# Nanobody mutations at the interface with a DUF4224 protein

The target was a DUF4224 domain-containing protein from Comamonadaceae.

Target sequence: MSLFLNAEDIAELTGIRAGKDGKSREERQIATLRQMKIPHYVNAVGRPVVARAVIEGTGAQPAPILSWEPRLAHG

Starting nanobody, numbered sequentially: EVQLVESGGGLVQPGGSLRLSCAASGFTLSDASMSWVRQAPGKGLEWIGLISRSGKALYNPSLKSLVTISRDNSKNTLYLQMNSLRAEDTATYYCAKNGEDSGLFDYEYGMDYWGQGTTVTVSS

Predicted structure:
């Protein structure tokens, strides 16, 4: 499992699959990510990089009110 | 003849939960990447998240702890579950079909069809 979205994930996230009007696919994808306010990097070859942990759903679990502490565990 | 009809909006108290629905017709929901977007009064559009054709959900990082996107392919319906709602979550919520490769979809956020929206008001 990659730590970053692959090219198809980026295309699906942004809806941009090709260049247009003198702008490359990557330039258009980066602009779209900025408009969507999605944190990203641009790597050395000009491709957008989005971390999966940032953009994919969390395993968010409700934190109950704890009434005991593990270091005092009952055995 | 693509149509998207949102429902489930209404008045909810702070801390409450709400599930929005988006009934799709004119296309098979799982053949498209689908997004939820919202617009608060006096503000621009804010992308909430999407569900990919393969069923992978991606979220705006500032909202992902509060929302869950899912779909029911047998009902051709998209869902947005929202929890722990706050006054700033008051907005009109839209589902949208993401663009597939048409120049018609380059206007805003790369989406080709939008529903009419459903309004959520979070007020004490």
């Amino acid at each position: 499992m990659s730590l970053f979205l692959n090219a198809e994930d980026i295309a699906e996230l942004t809806g941009i699959r090709a260049g247009k009007d003198g702008k490359s696919r990557e330039e258009r994808q980066i602009a779209t990510l900025r408009q969507m306010k999605i944190p990203h990097y641009v790597n050395a070859v000009g491709r957008p990089v989005v971390a999966r942990a940032v953009i994919e759903g969390t395993g968010a679990q409700p934190a109950p009110i704890l009434s005991w502490e593990p270091r005092l565990a009952h055995g | 003849e693509v149509q998207l009809v949102e429902s489930g909006g209404g008045l909810v108290q702070p801390g409450g939960s709400l599930r929005l629905s988006c009934a799709a017709s004119g296309f098979t929901l799982s053949d498209a990447s689908m997004s939820w977007v919202r617009q608060a009064p006096g503000k621009g559009l804010e992308w909430i998240g999407l569900i990919s054709r393969s069923g992978k959900a991606l979220y705006n990082p500032s909202l992902k702890s509060l929302v869950t996107i899912s779909r029911d392919n047998s009902k051709n319906t998209l869902y947005l579950q929202m929890n722990s709602l706050r006054a700033e979550d008051t907005a009109t919520y839209y589902c949208a079909k993401n663009g597939e490769d048409s120049g018609l979809f380059d206007y805003e956020y790369g989406m080709d069809y939008w529903g009419q929206g459903t309004t959520v008001t979070v007020s004490s």

All structures and effects described here came from computational predictions, not from measurements.

## The CDR2 and CDR3 loops

The mutant Y59K/G99A was predicted to weaken binding, and the starting nanobody remained the parent sequence. It replaced a CDR2 ring with a positive charge and added a methyl group in CDR3. Neither nanobody could be placed reliably on the target, so contacts offered no explanation.

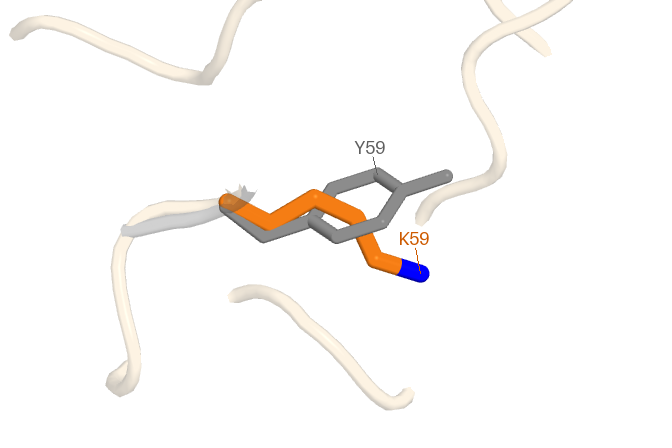
Y59K, with the old side chain in gray overlaid on the new in orange, and no target residue (blue in close-ups) near enough to draw. Dashes in these pictures mark polar contacts in a single prediction; only those that persist from model to model count as bonds in the text.

L58F/D101N was predicted to strengthen binding and became the parent sequence. A defined complex emerged, with binder Phe58 against target Leu5, Asp9, Leu13, Ile55 and Glu56. Binder Asn101 hydrogen-bonded to target Arg28 and the backbone of Gly15, Arg17 and Ala18. A broad ring plausibly suited the largely hydrophobic patch, though either mutation could have driven the gain.

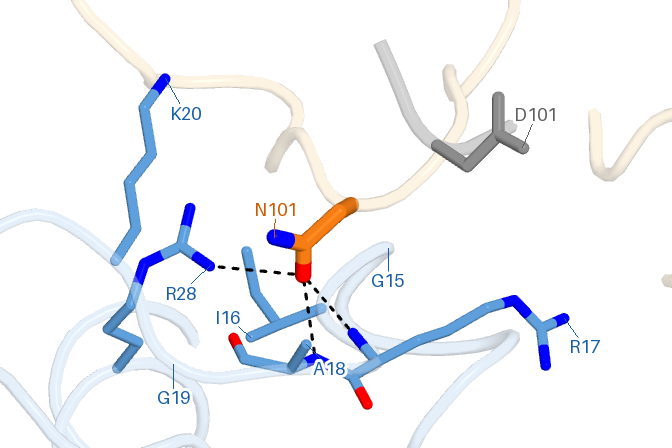
D101N beside target Gly15 to Lys20 and Arg28.

S52H was predicted to impair binding. Like serine, binder His52 rested against target Glu12, while binder Tyr109 gained a contact with target Lys20. Histidine may have been too bulky here, but the contacts showed no clear cause.

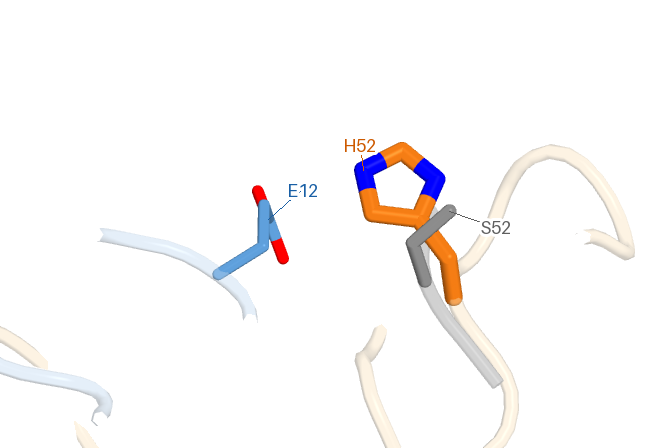
S52H beside target Glu12.

The N101L mutant was predicted to bind more weakly and no longer had a dependable position on the target. Leucine resembles asparagine in size but cannot form side-chain hydrogen bonds, which this parent sequence may have needed near target Arg17, Ala18 and Arg28.

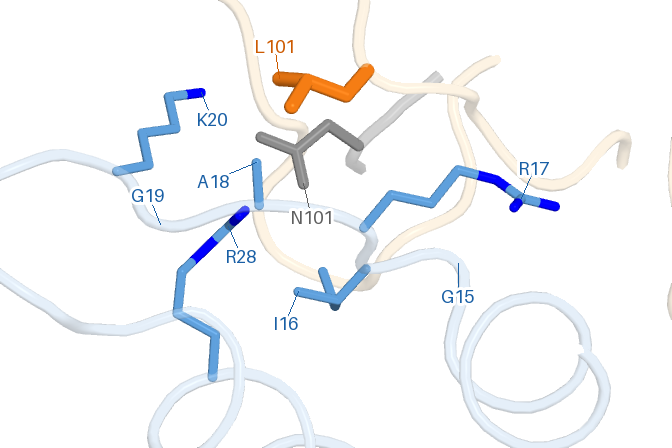
N101L overlaid on the parent complex, near target Gly15 to Lys20 and Arg28.

A57F/N101M was expected to enhance affinity and was carried forward. Where alanine had only grazed the target, binder Phe57 formed a backbone hydrogen bond with target Gly57 and lay against Thr58 and Gly59. Binder Tyr59 and Thr68 also engaged that loop. Binder Met101 exchanged the asparagine's network for packing against target Thr14 and Met36 and a backbone bond with Thr14. This mutant alone could not separate the mutations' effects.

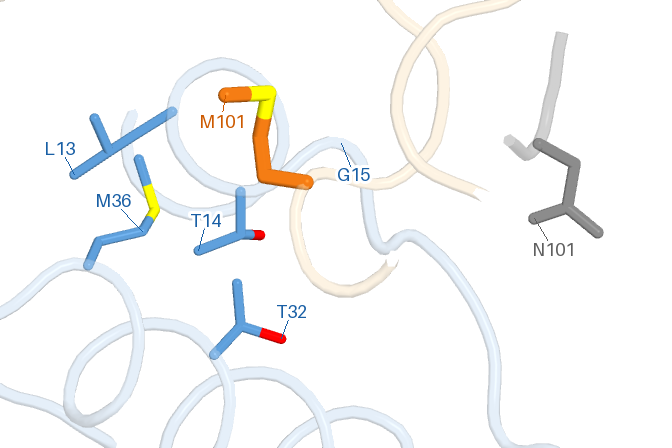
N101M in overlay, near target Thr14, Thr32 and Met36.

## Target loop Gly57 to Ala60

F57L was predicted to be damaging. Binder Leu57 kept the backbone bond with target Gly57 but not the packing against Thr58 and Gly59, and binder Tyr59 and Thr68 lost their new contacts too. A flat ring probably supported this glycine-rich loop better than a branched chain.

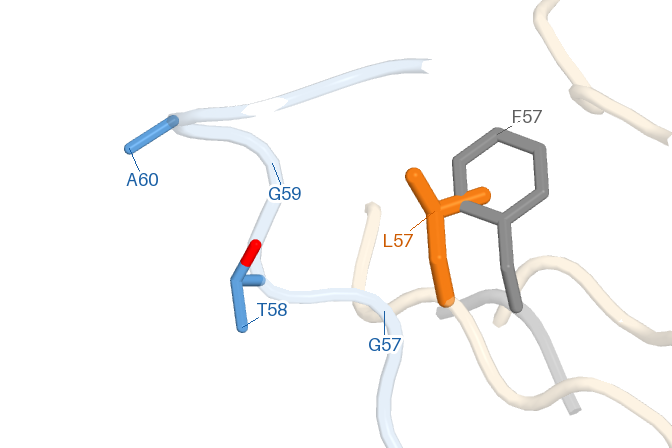
F57L beside target Gly57 to Ala60.

F57Y was predicted to improve binding, giving the next parent sequence. Binder Tyr57 preserved the contacts of phenylalanine and also packed against target Gly57. The added hydroxyl had no evident hydrogen-bond partner, so the benefit may have come from fuller coverage of the loop.

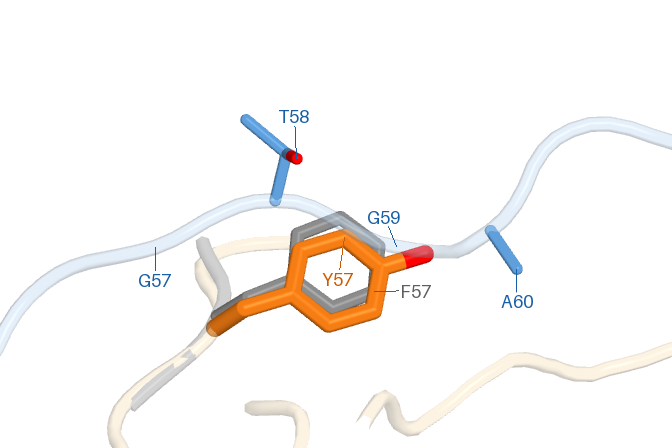
F57Y beside target Gly57 to Ala60.

## Target Arg28, Ile55, Glu12 and their surroundings

E100R was expected to reduce affinity. Binder Glu100 had formed a salt bridge with target Arg28 and leaned on Ile16, whereas arginine found no lasting partner. Neighbouring binder Met101 also let go of target Thr14. Repulsion from target Arg28 was a likely cause.

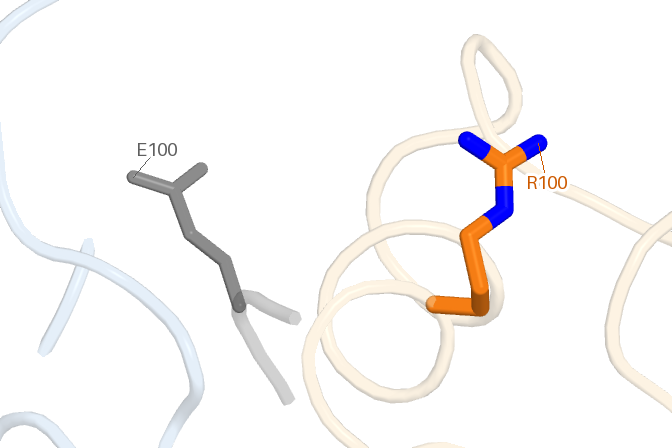
E100R in overlay, with no target residue near enough to draw.

Y57A/Y59R was predicted to weaken binding greatly. Binder Ala57 scarcely reached the target loop, and binder Arg59 kept its backbone bond with target Ile55 but lost the contacts with Gly57 and Thr58. The nanobody shifted, suggesting that one or both rings had helped hold it in place.

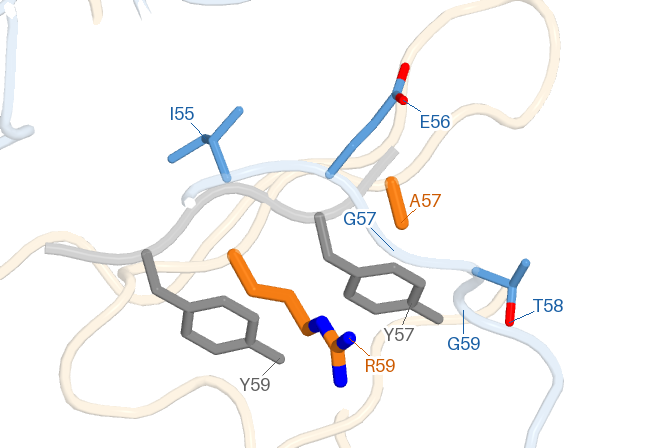
Y57A/Y59R beside target Ile55 to Gly59.

For L50Y/S102K, the prediction was severely impaired binding. Binder Leu50 had packed against target Leu13. Tyrosine instead hydrogen-bonded to target Glu12, which lost its bonds to binder Ser52 and Ser54. Binder residue 102 stayed peripheral in both forms. Disruption around target Glu12 was therefore a plausible cause, though neither mutation was tested alone.

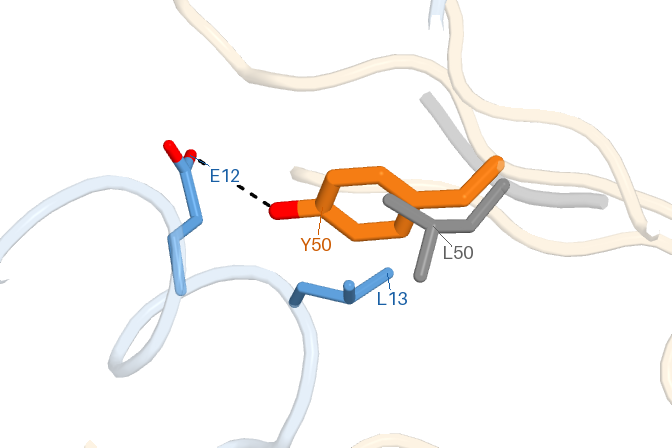
L50Y beside target Glu12 and Leu13.

M101N was predicted to be tolerated, with little change in binding, and the parent sequence kept methionine. Binder Asn101 recovered its bonds to target Arg17, Ala18 and Arg28, while binder Glu100 lost its salt bridge and packing. The two arrangements seemed about equivalent, hinting that A57F had supplied the earlier gain of A57F/N101M.

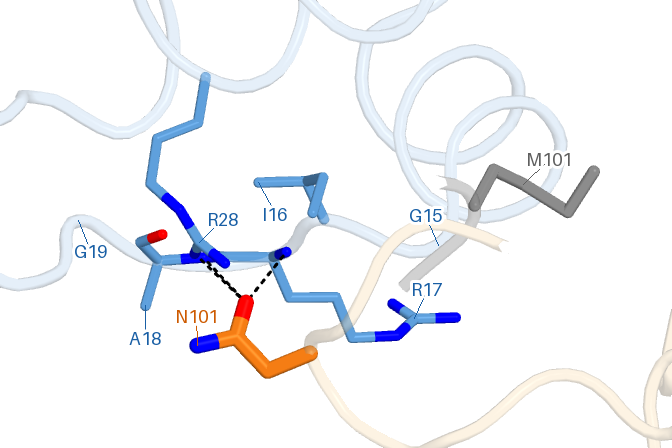
M101N in overlay, near target Gly15 to Gly19 and Arg28.

## Target Asp9 to Thr14 and the Gly57 loop

The K56L/Y57L mutant was predicted to bind much more weakly. The salt bridge from binder Lys56 to target Asp9 disappeared, and binder Leu57 no longer covered target Gly59. As the nanobody moved, its Ser52 and Ser54 lost their bonds to target Glu12. New salt bridges from binder Arg53 to target Glu8 and Glu12 apparently could not compensate.

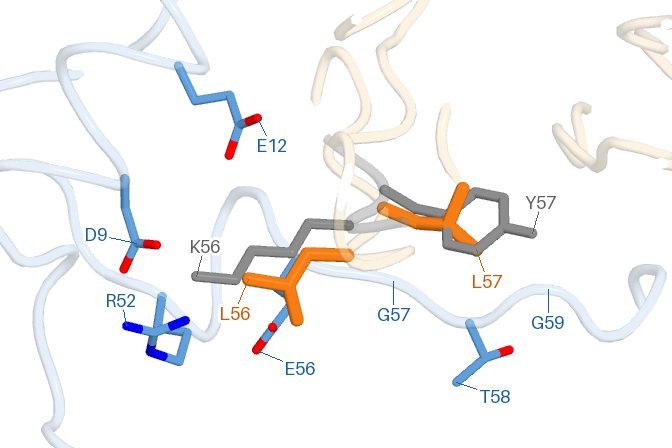
K56L/Y57L near target Asp9, Glu12, Arg52 and Glu56 to Gly59.

F58K/E100W was predicted to be highly damaging, and no reliable complex emerged. It put a charge where binder Phe58 had met target Leu5, Leu13 and Ile55, and removed the acid that paired with target Arg28. Burying a charge and breaking a salt bridge can each be costly, so either might have been responsible.

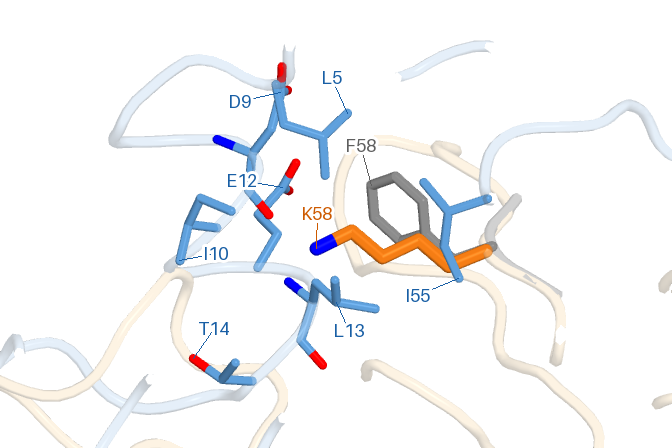
F58K overlaid on the parent complex, near target Leu5, Asp9, Leu13 and Ile55.

Reduced affinity was expected for S54N/F58Y. Binder Asn54 still hydrogen-bonded to target Glu12, and binder Tyr58 kept the ring's packing while also bonding to that glutamate. In CDR3, however, Glu100 lost target Ile16 and Arg28, and Met101 lost its backbone bond to target Thr14. These distant losses may have outweighed the local gain.

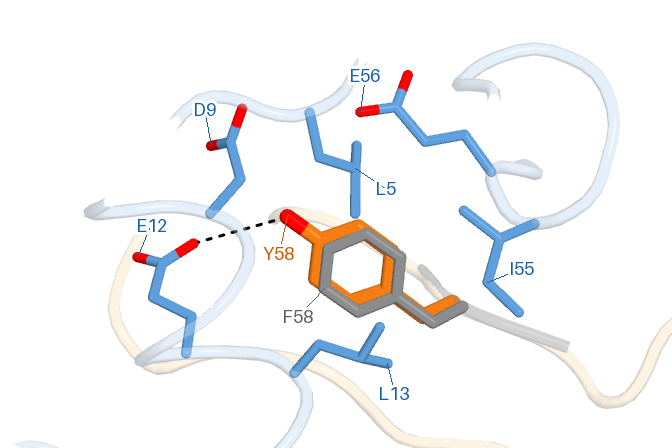
F58Y among target Leu5, Asp9, Glu12, Leu13, Ile55 and Glu56.

G99S/M101I was predicted to weaken binding. Binder Ser99 made no steady contact where glycine had brushed the target. Binder Ile101 still packed against target Thr14 and Met36 but lacked the backbone bond to Thr14. Losing a flexible glycine or adding a beta-branched residue could have constrained CDR3.

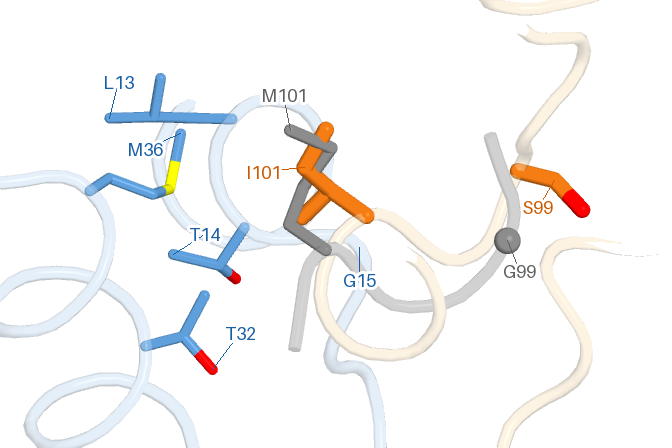
G99S/M101I near target Leu13 to Gly15, Thr32 and Met36.

K56N/Y57R was expected to reduce affinity sharply. Neutral binder Asn56 could not maintain the salt bridge with target Asp9, and binder Arg57 lost the backbone bond and packing along the target's Gly57 loop. The nanobody shifted and its serines lost their bonds to target Glu12, again suggesting that this part of CDR2 set its orientation.

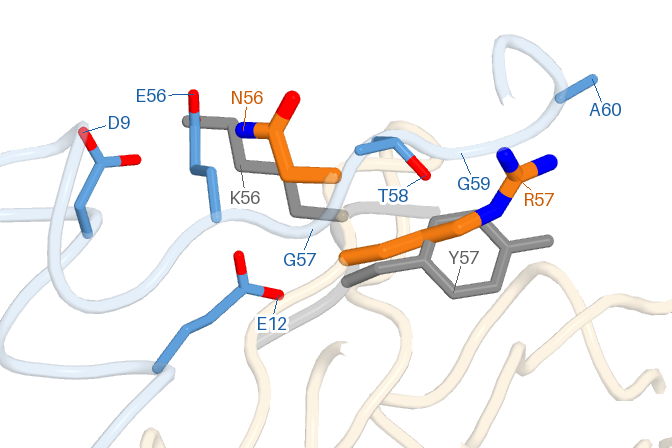
K56N/Y57R near target Asp9, Glu12 and Glu56 to Ala60.

Y57H was predicted to impair binding severely. Binder His57 retained most of tyrosine's contacts and added a hydrogen bond to the backbone of target Gly59. However, packing against target Gly57 was lost, binder Ser52 lost its bond to target Glu12, and binder Arg53 approached the like-charged target Arg17. These changes only partly explained so large an effect.

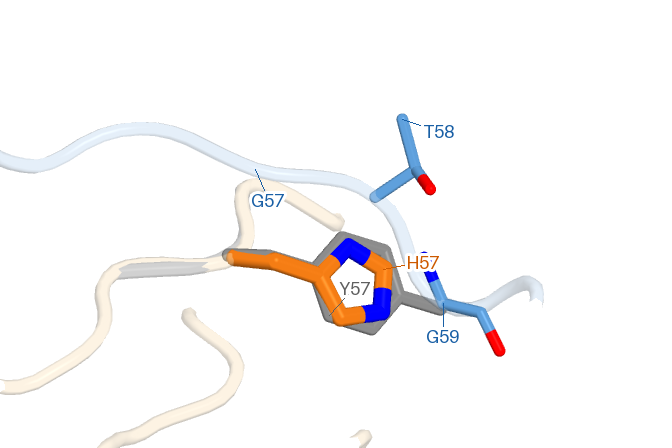
Y57H beside target Gly57, Thr58 and Gly59.

## The whole interface

The best design carried A57Y/L58F/D101M and was predicted to bind far more tightly than the starting nanobody.

Final sequence: EVQLVESGGGLVQPGGSLRLSCAASGFTLSDASMSWVRQAPGKGLEWIGLISRSGKYFYNPSLKSLVTISRDNSKNTLYLQMNSLRAEDTATYYCAKNGEMSGLFDYEYGMDYWGQGTTVTVSS

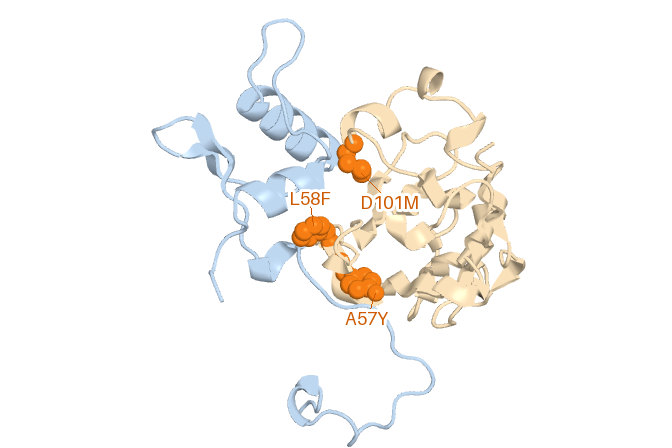
The final complex, with the target in pale blue, the binder in pale orange and the side chains of A57Y/L58F/D101M as orange spheres.

The predictions favored an aromatic stretch in CDR2: binder Phe58 on the hydrophobic patch of target Leu5, Leu13 and Ile55, flanked by binder Tyr57 and Tyr59 pairing backbone to backbone with target Gly57 and Ile55. The evidence was clearest at binder position 57, where tyrosine outperformed phenylalanine, and leucine and histidine each fell short of their parent sequences.

Around this core, the favored design used small polar binder residues, Ser52 and Ser54, at target Glu12. It also matched charges, with binder Glu100 opposite target Arg28 and binder Lys56 opposite target Asp9, although the lysine was never changed alone. Binder position 101 accepted methionine or asparagine through different contacts.

The predictions argued against reversing the charge at binder position 100, or placing histidine at 52 or leucine at 101. Paired mutations also cautioned against a bulky ring at binder position 50 and positive charges at 57 to 59. Preserving the existing packing and polar network generally fared better than gaining a new hydrogen bond or salt bridge at its expense.